Engineer: The surface this antibody Fv covers is a patch of helices and neighbouring loops on a VapC family toxin, from a type II toxin-antitoxin system of the Rhizobium/Agrobacterium group.

Target sequence: MTLVIDASITASWLLPDEQSAGGQAWFTKTLRQGAAVPAIWQYEVRNILRICEKRGRLGPVGIVKALETLASLPIVTASMEGWDHIMWLSARHTLTIYDAAYLELALRVDGQLATFDRALAAAAQANGVLACV

Starting Fv: VH: QITLKESGPTLVKPTQTLTLTCSFSGFSMSERGTILGWIRQPPGKALEWLALILSTDTKAHTTSLKTRLTISKDTSKNQVVLTMTNMDPVDTATYYCARDPGTLNPPVLAFDIWGQGTTVTVSS VL: ELVLTQPPSVSAAPGQKVTISCSGSSSYVELLSISWYQQLPGTAPKLLIYDNDERPSGIPDRFSGSKSGTSATLGITGLQTGDEADYYCGTFDFRLDDFVFGGGTELTVL

Modelled complex:
Amino acid sequence: MTLVIDASITASWLLPDEQSAGGQAWFTKTLRQGAAVPAIWQYEVRNILRICEKRGRLGPVGIVKALETLASLPIVTASMEGWDHIMWLSARHTLTIYDAAYLELALRVDGQLATFDRALAAAAQANGVLACV
Amino acid sequence: QITLKESGPTLVKPTQTLTLTCSFSGFSMSERGTILGWIRQPPGKALEWLALILSTDTKAHTTSLKTRLTISKDTSKNQVVLTMTNMDPVDTATYYCARDPGTLNPPVLAFDIWGQGTTVTVSS
Amino acid sequence: ELVLTQPPSVSAAPGQKVTISCSGSSSYVELLSISWYQQLPGTAPKLLIYDNDERPSGIPDRFSGSKSGTSATLGITGLQTGDEADYYCGTFDFRLDDFVFGGGTELTVL
């Protein structure tokens, strides 16, 4: 079953102060079977790192190591498809277009979505695609 | 086989600039995630980290010596160079080059391969 | 500024177990990975433990690491005269981009 991950799950792997048992379980699963992400994930993760640097949570060496970790993981960026469905899910569940892109991908690939975001998790559960550890 | 070897002068006078070269083989600085660093050890004293450089040319220096240290790399020669200005007798130490192999583990930095070290004496 | 504190020396007889502590000066150490290095007399340091409790290939399982809160521990069982060395803990502060070694512990095997 294809695993879809979002930026909140990914950040828990890259930031020392966000490490958790739940995040580590998703890291292990991603290493074993891979994961899929929409294109917006590439920007969201990098923006998180830049914000953390600006706030003193991570130095320039830490950013480079985080990006190298990302590059070594078996994560594939899915083609952008299903814009009509993304728009519908966004309206239906009161999600940003960015969050709806994750939910749409999980539905399109018959996969499961892992997220720490409460609103996105609730929408995934309502559509039967919320991932469980 | 991965090897690191330090080279440079063994005797330096106070106020002079020290230049040390780390020559390595068995890997390339163009390899993703590779880090090379310099550590020194005064006679009978503890290890002291000095500086490191990543394959992306990102650098870090120990805060207490930051204004005296420069680290650079020459990827085509498989070399990393440390320069330390205004040498003083307290800088007498064995200087080591060491490697961190990459980023496969979440934010871990440790030195897995070390050179044999080169002893530098700072004396009039 | 992060400081790692180790006892200056420990001793034990061959065949015994010894532990070496490494205490961080800040609660931030709880979030960081600790590594351990062995320095035999007249030689370069050698990595024994990384990421708190992981052994590189070639390190025997009688060397172990653990971490609880801001304190890390290196354990050596079945002590041998060849284990007589200086032992250092180390960590990287990702906020400051600064690597810190502990002051070192001299292990004597009597």

Analyst: Every structure and outcome here is a computed prediction, untested by experiment. H: and L: mark the binder's heavy and light chains, and target residues have no prefix. Numbering is sequential along each chain. Each variant is compared with the template, the best design so far.

Engineer: What does L:Leu31→Phe do in CDR-L1?

Analyst: It comes out ahead in the prediction and becomes the template. Leucine touches Asp17, while phenylalanine also reaches Pro16, as L:Phe94 now does. Better coverage of this target loop may explain the gain.

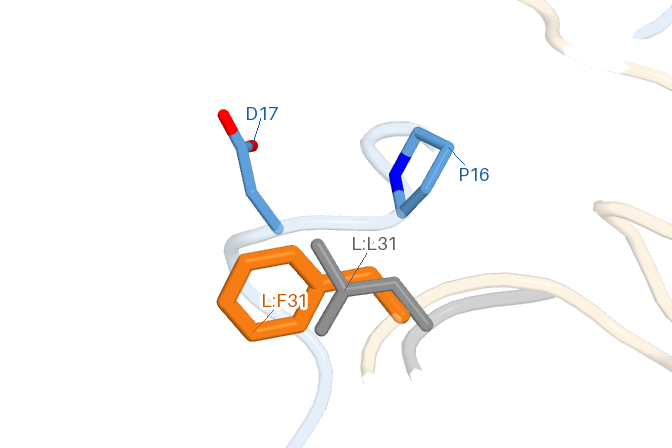
L:Leu31→Phe beside Pro16 and Asp17, with the old side chain gray, the new one orange and target residues blue. Each close-up shows one of several predicted models, with close polar atoms joined by dashes; some don't hold up in repeat predictions, and the text doesn't count them.

Engineer: And L:Phe92→Tyr in CDR-L3?

Analyst: The swap is predicted to be neutral, so phenylalanine stays. Either ring rests against Val61, and the hydroxyl adds no contact.

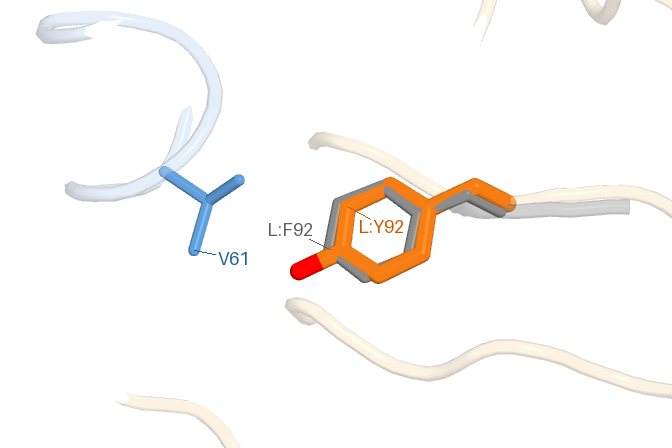
L:Phe92→Tyr beside Val61.

Engineer: What about H:Arg32→Lys with L:Arg95→Phe?

Analyst: A predicted loss. In CDR-H1, arginine grazes Glu68, Ala71 and Ser72, whereas lysine grazes only Glu68. In CDR-L3, phenylalanine keeps the contact with Arg57 and adds Pro16. Neither swap can be blamed alone, and both are dropped.

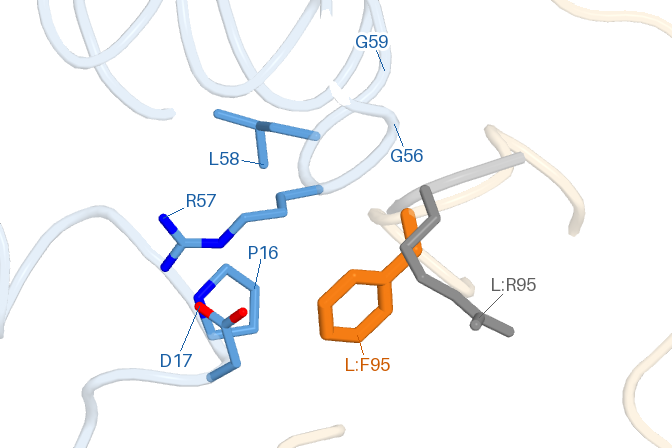
L:Arg95→Phe with Pro16, Asp17 and the loop around Arg57.

Engineer: How does L:Phe31→Ala fare with L:Asp97→Ser?

Analyst: That variant comes out behind in the prediction. Alanine still touches Pro16 and Asp17. Serine, in CDR-L3, keeps aspartate's contact with Val61 and the hydrogen bond to its backbone, but loses Gly59. Either smaller side chain could be responsible.

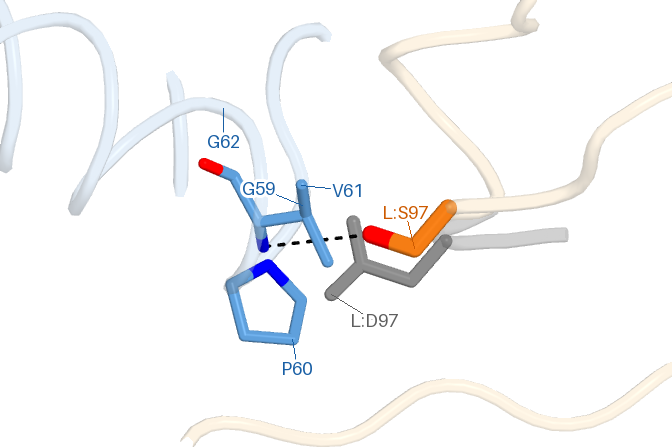
L:Asp97→Ser beside Gly59, Pro60, Val61 and Gly62.

Engineer: And H:Arg32→Val with H:Thr58→Arg?

Analyst: Together they are predicted to be strongly deleterious. Valine sits against Glu68, replacing arginine's glancing contacts. In CDR-H2, the new arginine meets Pro60, Val61 and Val64, just as threonine does. A long, charged side chain may suit that nonpolar patch poorly, but the pair doesn't isolate the cause.

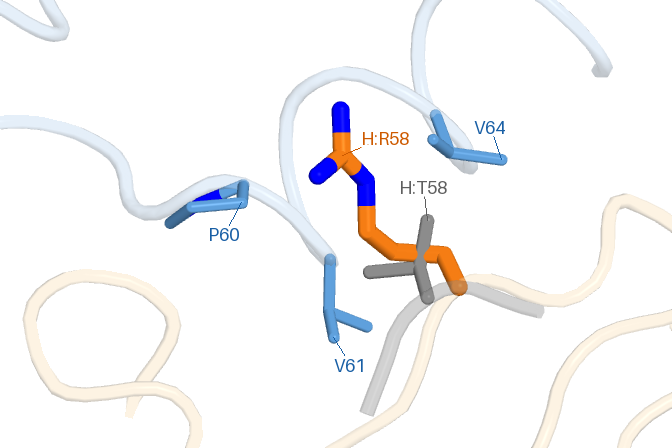
H:Thr58→Arg with Pro60, Val61 and Val64.

Engineer: What happens with L:Asp97→Met?

Analyst: A large predicted loss. Aspartate lies against Gly59 and Val61 and hydrogen-bonds to the Val61 backbone, near the start of a helix. With methionine, the binder is modelled in a different pose, and this residue meets Phe27 and Thr69 instead. Exposed backbone amides at a helix's start suit short hydrogen-bond acceptors, so the swap plausibly removes an anchor.

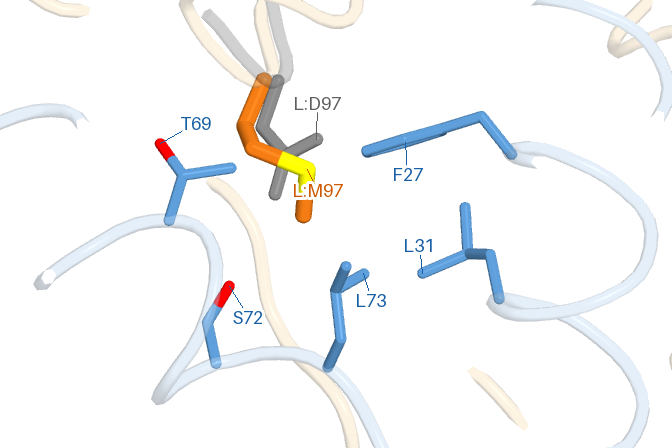
L:Asp97→Met near Phe27 and Thr69, with the old binder laid onto the new pose.

Engineer: How about L:Arg95→Thr?

Analyst: It falls behind the template in the prediction. Both side chains touch Arg57, so the contacts don't explain the difference. Arginine stays.

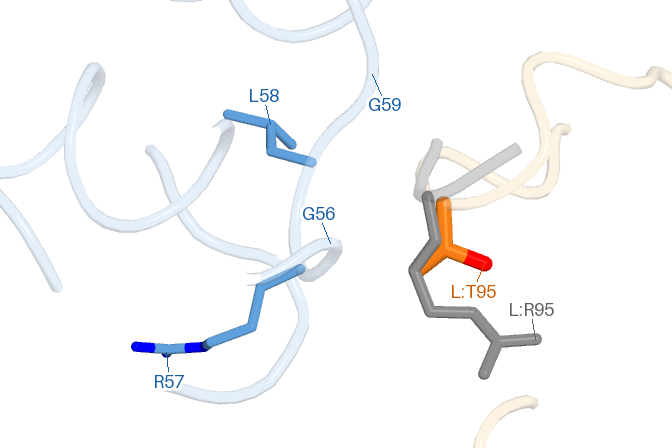
L:Arg95→Thr beside Gly56, Arg57, Leu58 and Gly59.

Engineer: What of H:Ile35→Leu with L:Phe31→Ser?

Analyst: A predicted gain, and both swaps enter the template. In CDR-H1, isoleucine touches Lys65, while leucine has no consistent target contact. Serine keeps Pro16 but gives up Asp17. Elsewhere, H:Leu109 picks up Lys65, and L:Phe94 trades Lys65 for Leu58. The benefit may lie in this repacking, though neither swap can take sole credit.

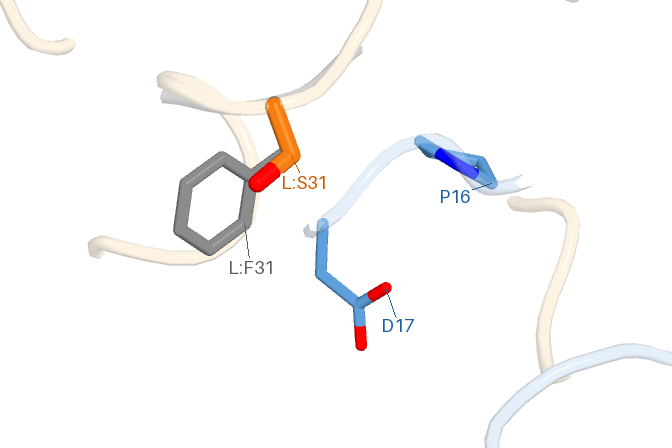
L:Phe31→Ser beside Pro16 and Asp17.

Engineer: And L:Ser31→Leu, which restores the starting residue?

Analyst: It comes out far behind in the prediction, so serine stays. Leucine touches Asp17 as well as Pro16, but H:Pro107 loses Gln19, H:Leu109 loses Lys65 and L:Phe94 loses Leu58. It seems to disturb how the neighbouring loops sit. Size alone is an unlikely reason, since the larger phenylalanine also beats leucine in the starting background.

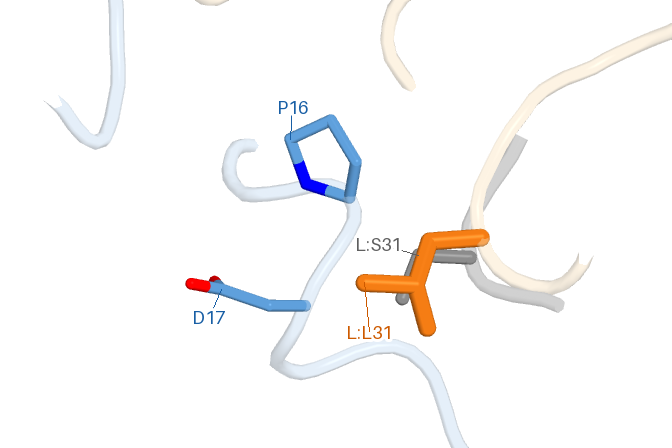
L:Ser31→Leu beside Pro16 and Asp17.

Engineer: What does H:Gly33→Asn do in CDR-H1?

Analyst: The prediction is about level, and glycine is retained. Where glycine only brushes Glu68, asparagine lies against it and forms a hydrogen bond through its own backbone. However, H:Arg32 loses Glu68, so the changes may cancel.

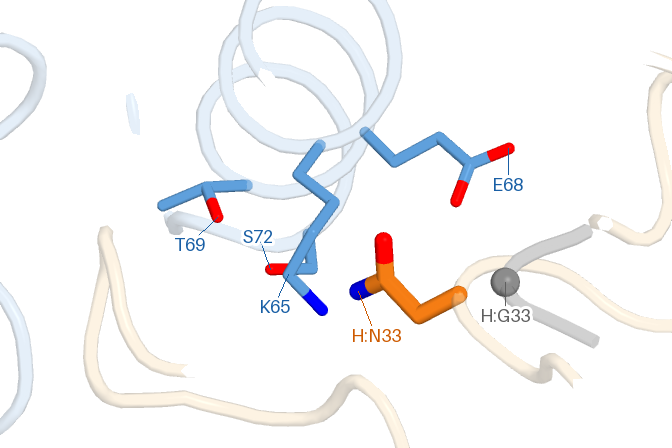
H:Gly33→Asn with Lys65, Glu68, Thr69 and Ser72.

Engineer: And H:Pro107→Asn in CDR-H3?

Analyst: This swap is predicted to be beneficial and joins the template. Asparagine keeps proline's contacts with Pro16 and Gln19 and adds a hydrogen bond to the Trp13 backbone, which proline's side chain cannot make. Along the loop, H:Leu104 gains contact with the target's Leu31 and bonds through its backbone to Thr69. H:Pro106 reaches Leu14, while H:Leu109 lets go of Lys65. The new bond and a freer backbone probably help the loop settle.

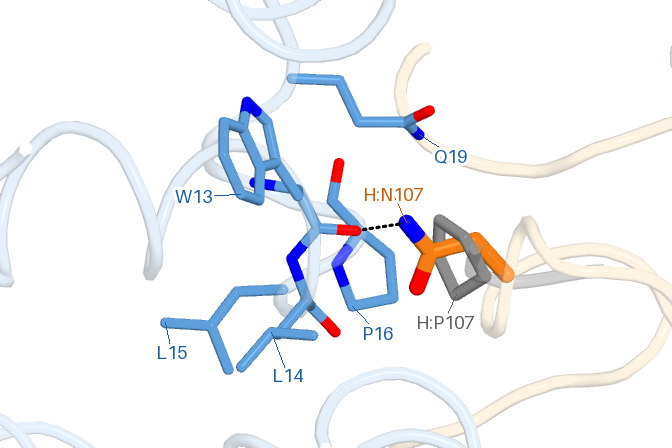
H:Pro107→Asn with Trp13, Leu14, Leu15, Pro16 and Gln19.

Engineer: How does H:Leu104→Ile fare in the same loop?

Analyst: It is predicted to be neutral, and leucine remains. Isoleucine keeps the contact with the target's Leu31 and the backbone bond to Thr69, and adds Phe27, Ser72 and Leu73. Touching more residues brings no evident advantage here.

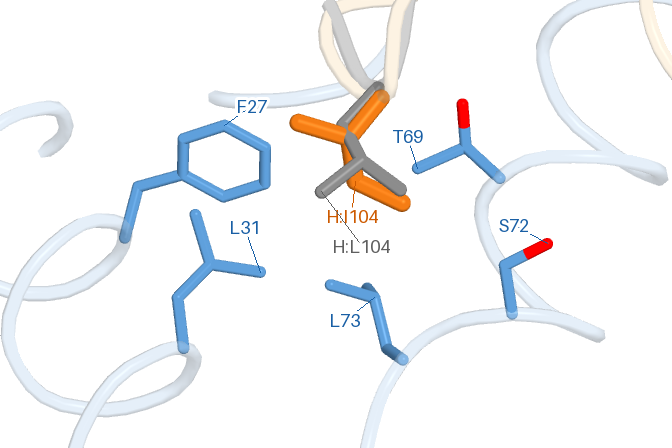
H:Leu104→Ile among the target's Phe27, Leu31, Thr69, Ser72 and Leu73.

Engineer: What about L:Phe94→Tyr in CDR-L3?

Analyst: Neither a predicted gain nor a loss, so the template stands. Both rings contact Pro16, Leu58, Gly62 and Lys65, and the backbone-to-backbone hydrogen bond with Gly59 persists. The shared aromatic ring appears to do the packing.

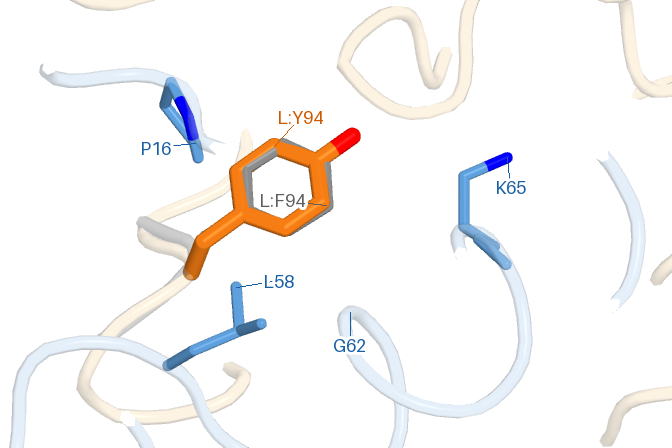
L:Phe94→Tyr among Pro16, Leu58, Gly62 and Lys65.

Engineer: And H:Val108→Thr in CDR-H3?

Analyst: It comes out roughly even in the prediction, and valine is kept. Both residues hydrogen-bond to Lys65 through their backbone, which is probably why a side chain of similar shape changes little.

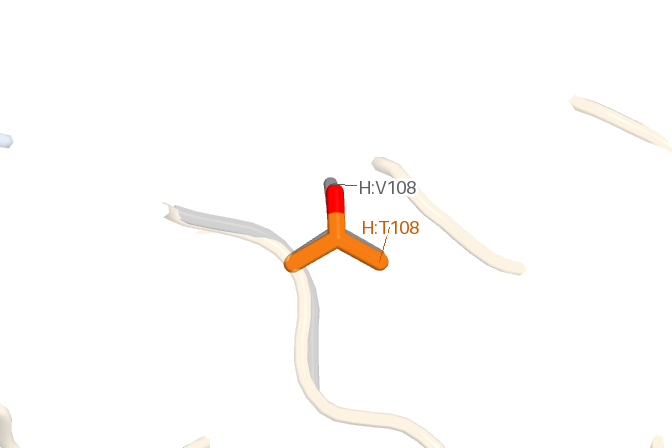
H:Val108→Thr, with no target residue close enough to be drawn.

Engineer: Which design is best overall?

Analyst: The template carrying H:Ile35→Leu, H:Pro107→Asn and L:Leu31→Ser. It comes out far ahead of the start in the prediction, and its interface is modelled with confidence.

Final Fv: VH: QITLKESGPTLVKPTQTLTLTCSFSGFSMSERGTLLGWIRQPPGKALEWLALILSTDTKAHTTSLKTRLTISKDTSKNQVVLTMTNMDPVDTATYYCARDPGTLNPNVLAFDIWGQGTTVTVSS VL: ELVLTQPPSVSAAPGQKVTISCSGSSSYVESLSISWYQQLPGTAPKLLIYDNDERPSGIPDRFSGSKSGTSATLGITGLQTGDEADYYCGTFDFRLDDFVFGGGTELTVL

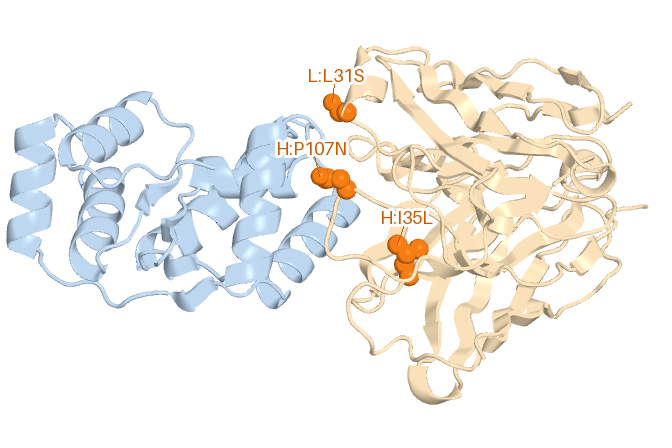
The whole final complex, with the target pale blue, the binder pale orange and side chains that differ from the start as orange spheres.

Engineer: What does this target want from a binder?

Analyst: The predictions favor nonpolar packing combined with hydrogen bonds to the target's backbone. H:Leu54, H:Thr56, H:Thr58 and L:Phe92 cover the patch formed by Pro60, Val61 and Val64, while L:Phe94 spans Pro16 and Leu58. Tyrosine serves about equally at either aromatic position. Short polar side chains reach the backbone: L:Asp97 at Val61 and H:Asn107 at Trp13. Lys65 is met by the backbone of H:Val108 and a salt bridge from H:Asp100, a residue no variant tests.

They also favor L:Ser31 alongside H:Leu35, arginine at L:95, and leucine or isoleucine at H:104. They argue against methionine at L:97, leucine at L:31 and threonine at L:95. The combinations H:Val32 with H:Arg58, H:Lys32 with L:Phe95, and L:Ala31 with L:Ser97 are disfavored as pairs. An extra contact is no guarantee of a predicted gain, especially when neighbouring loops lose theirs.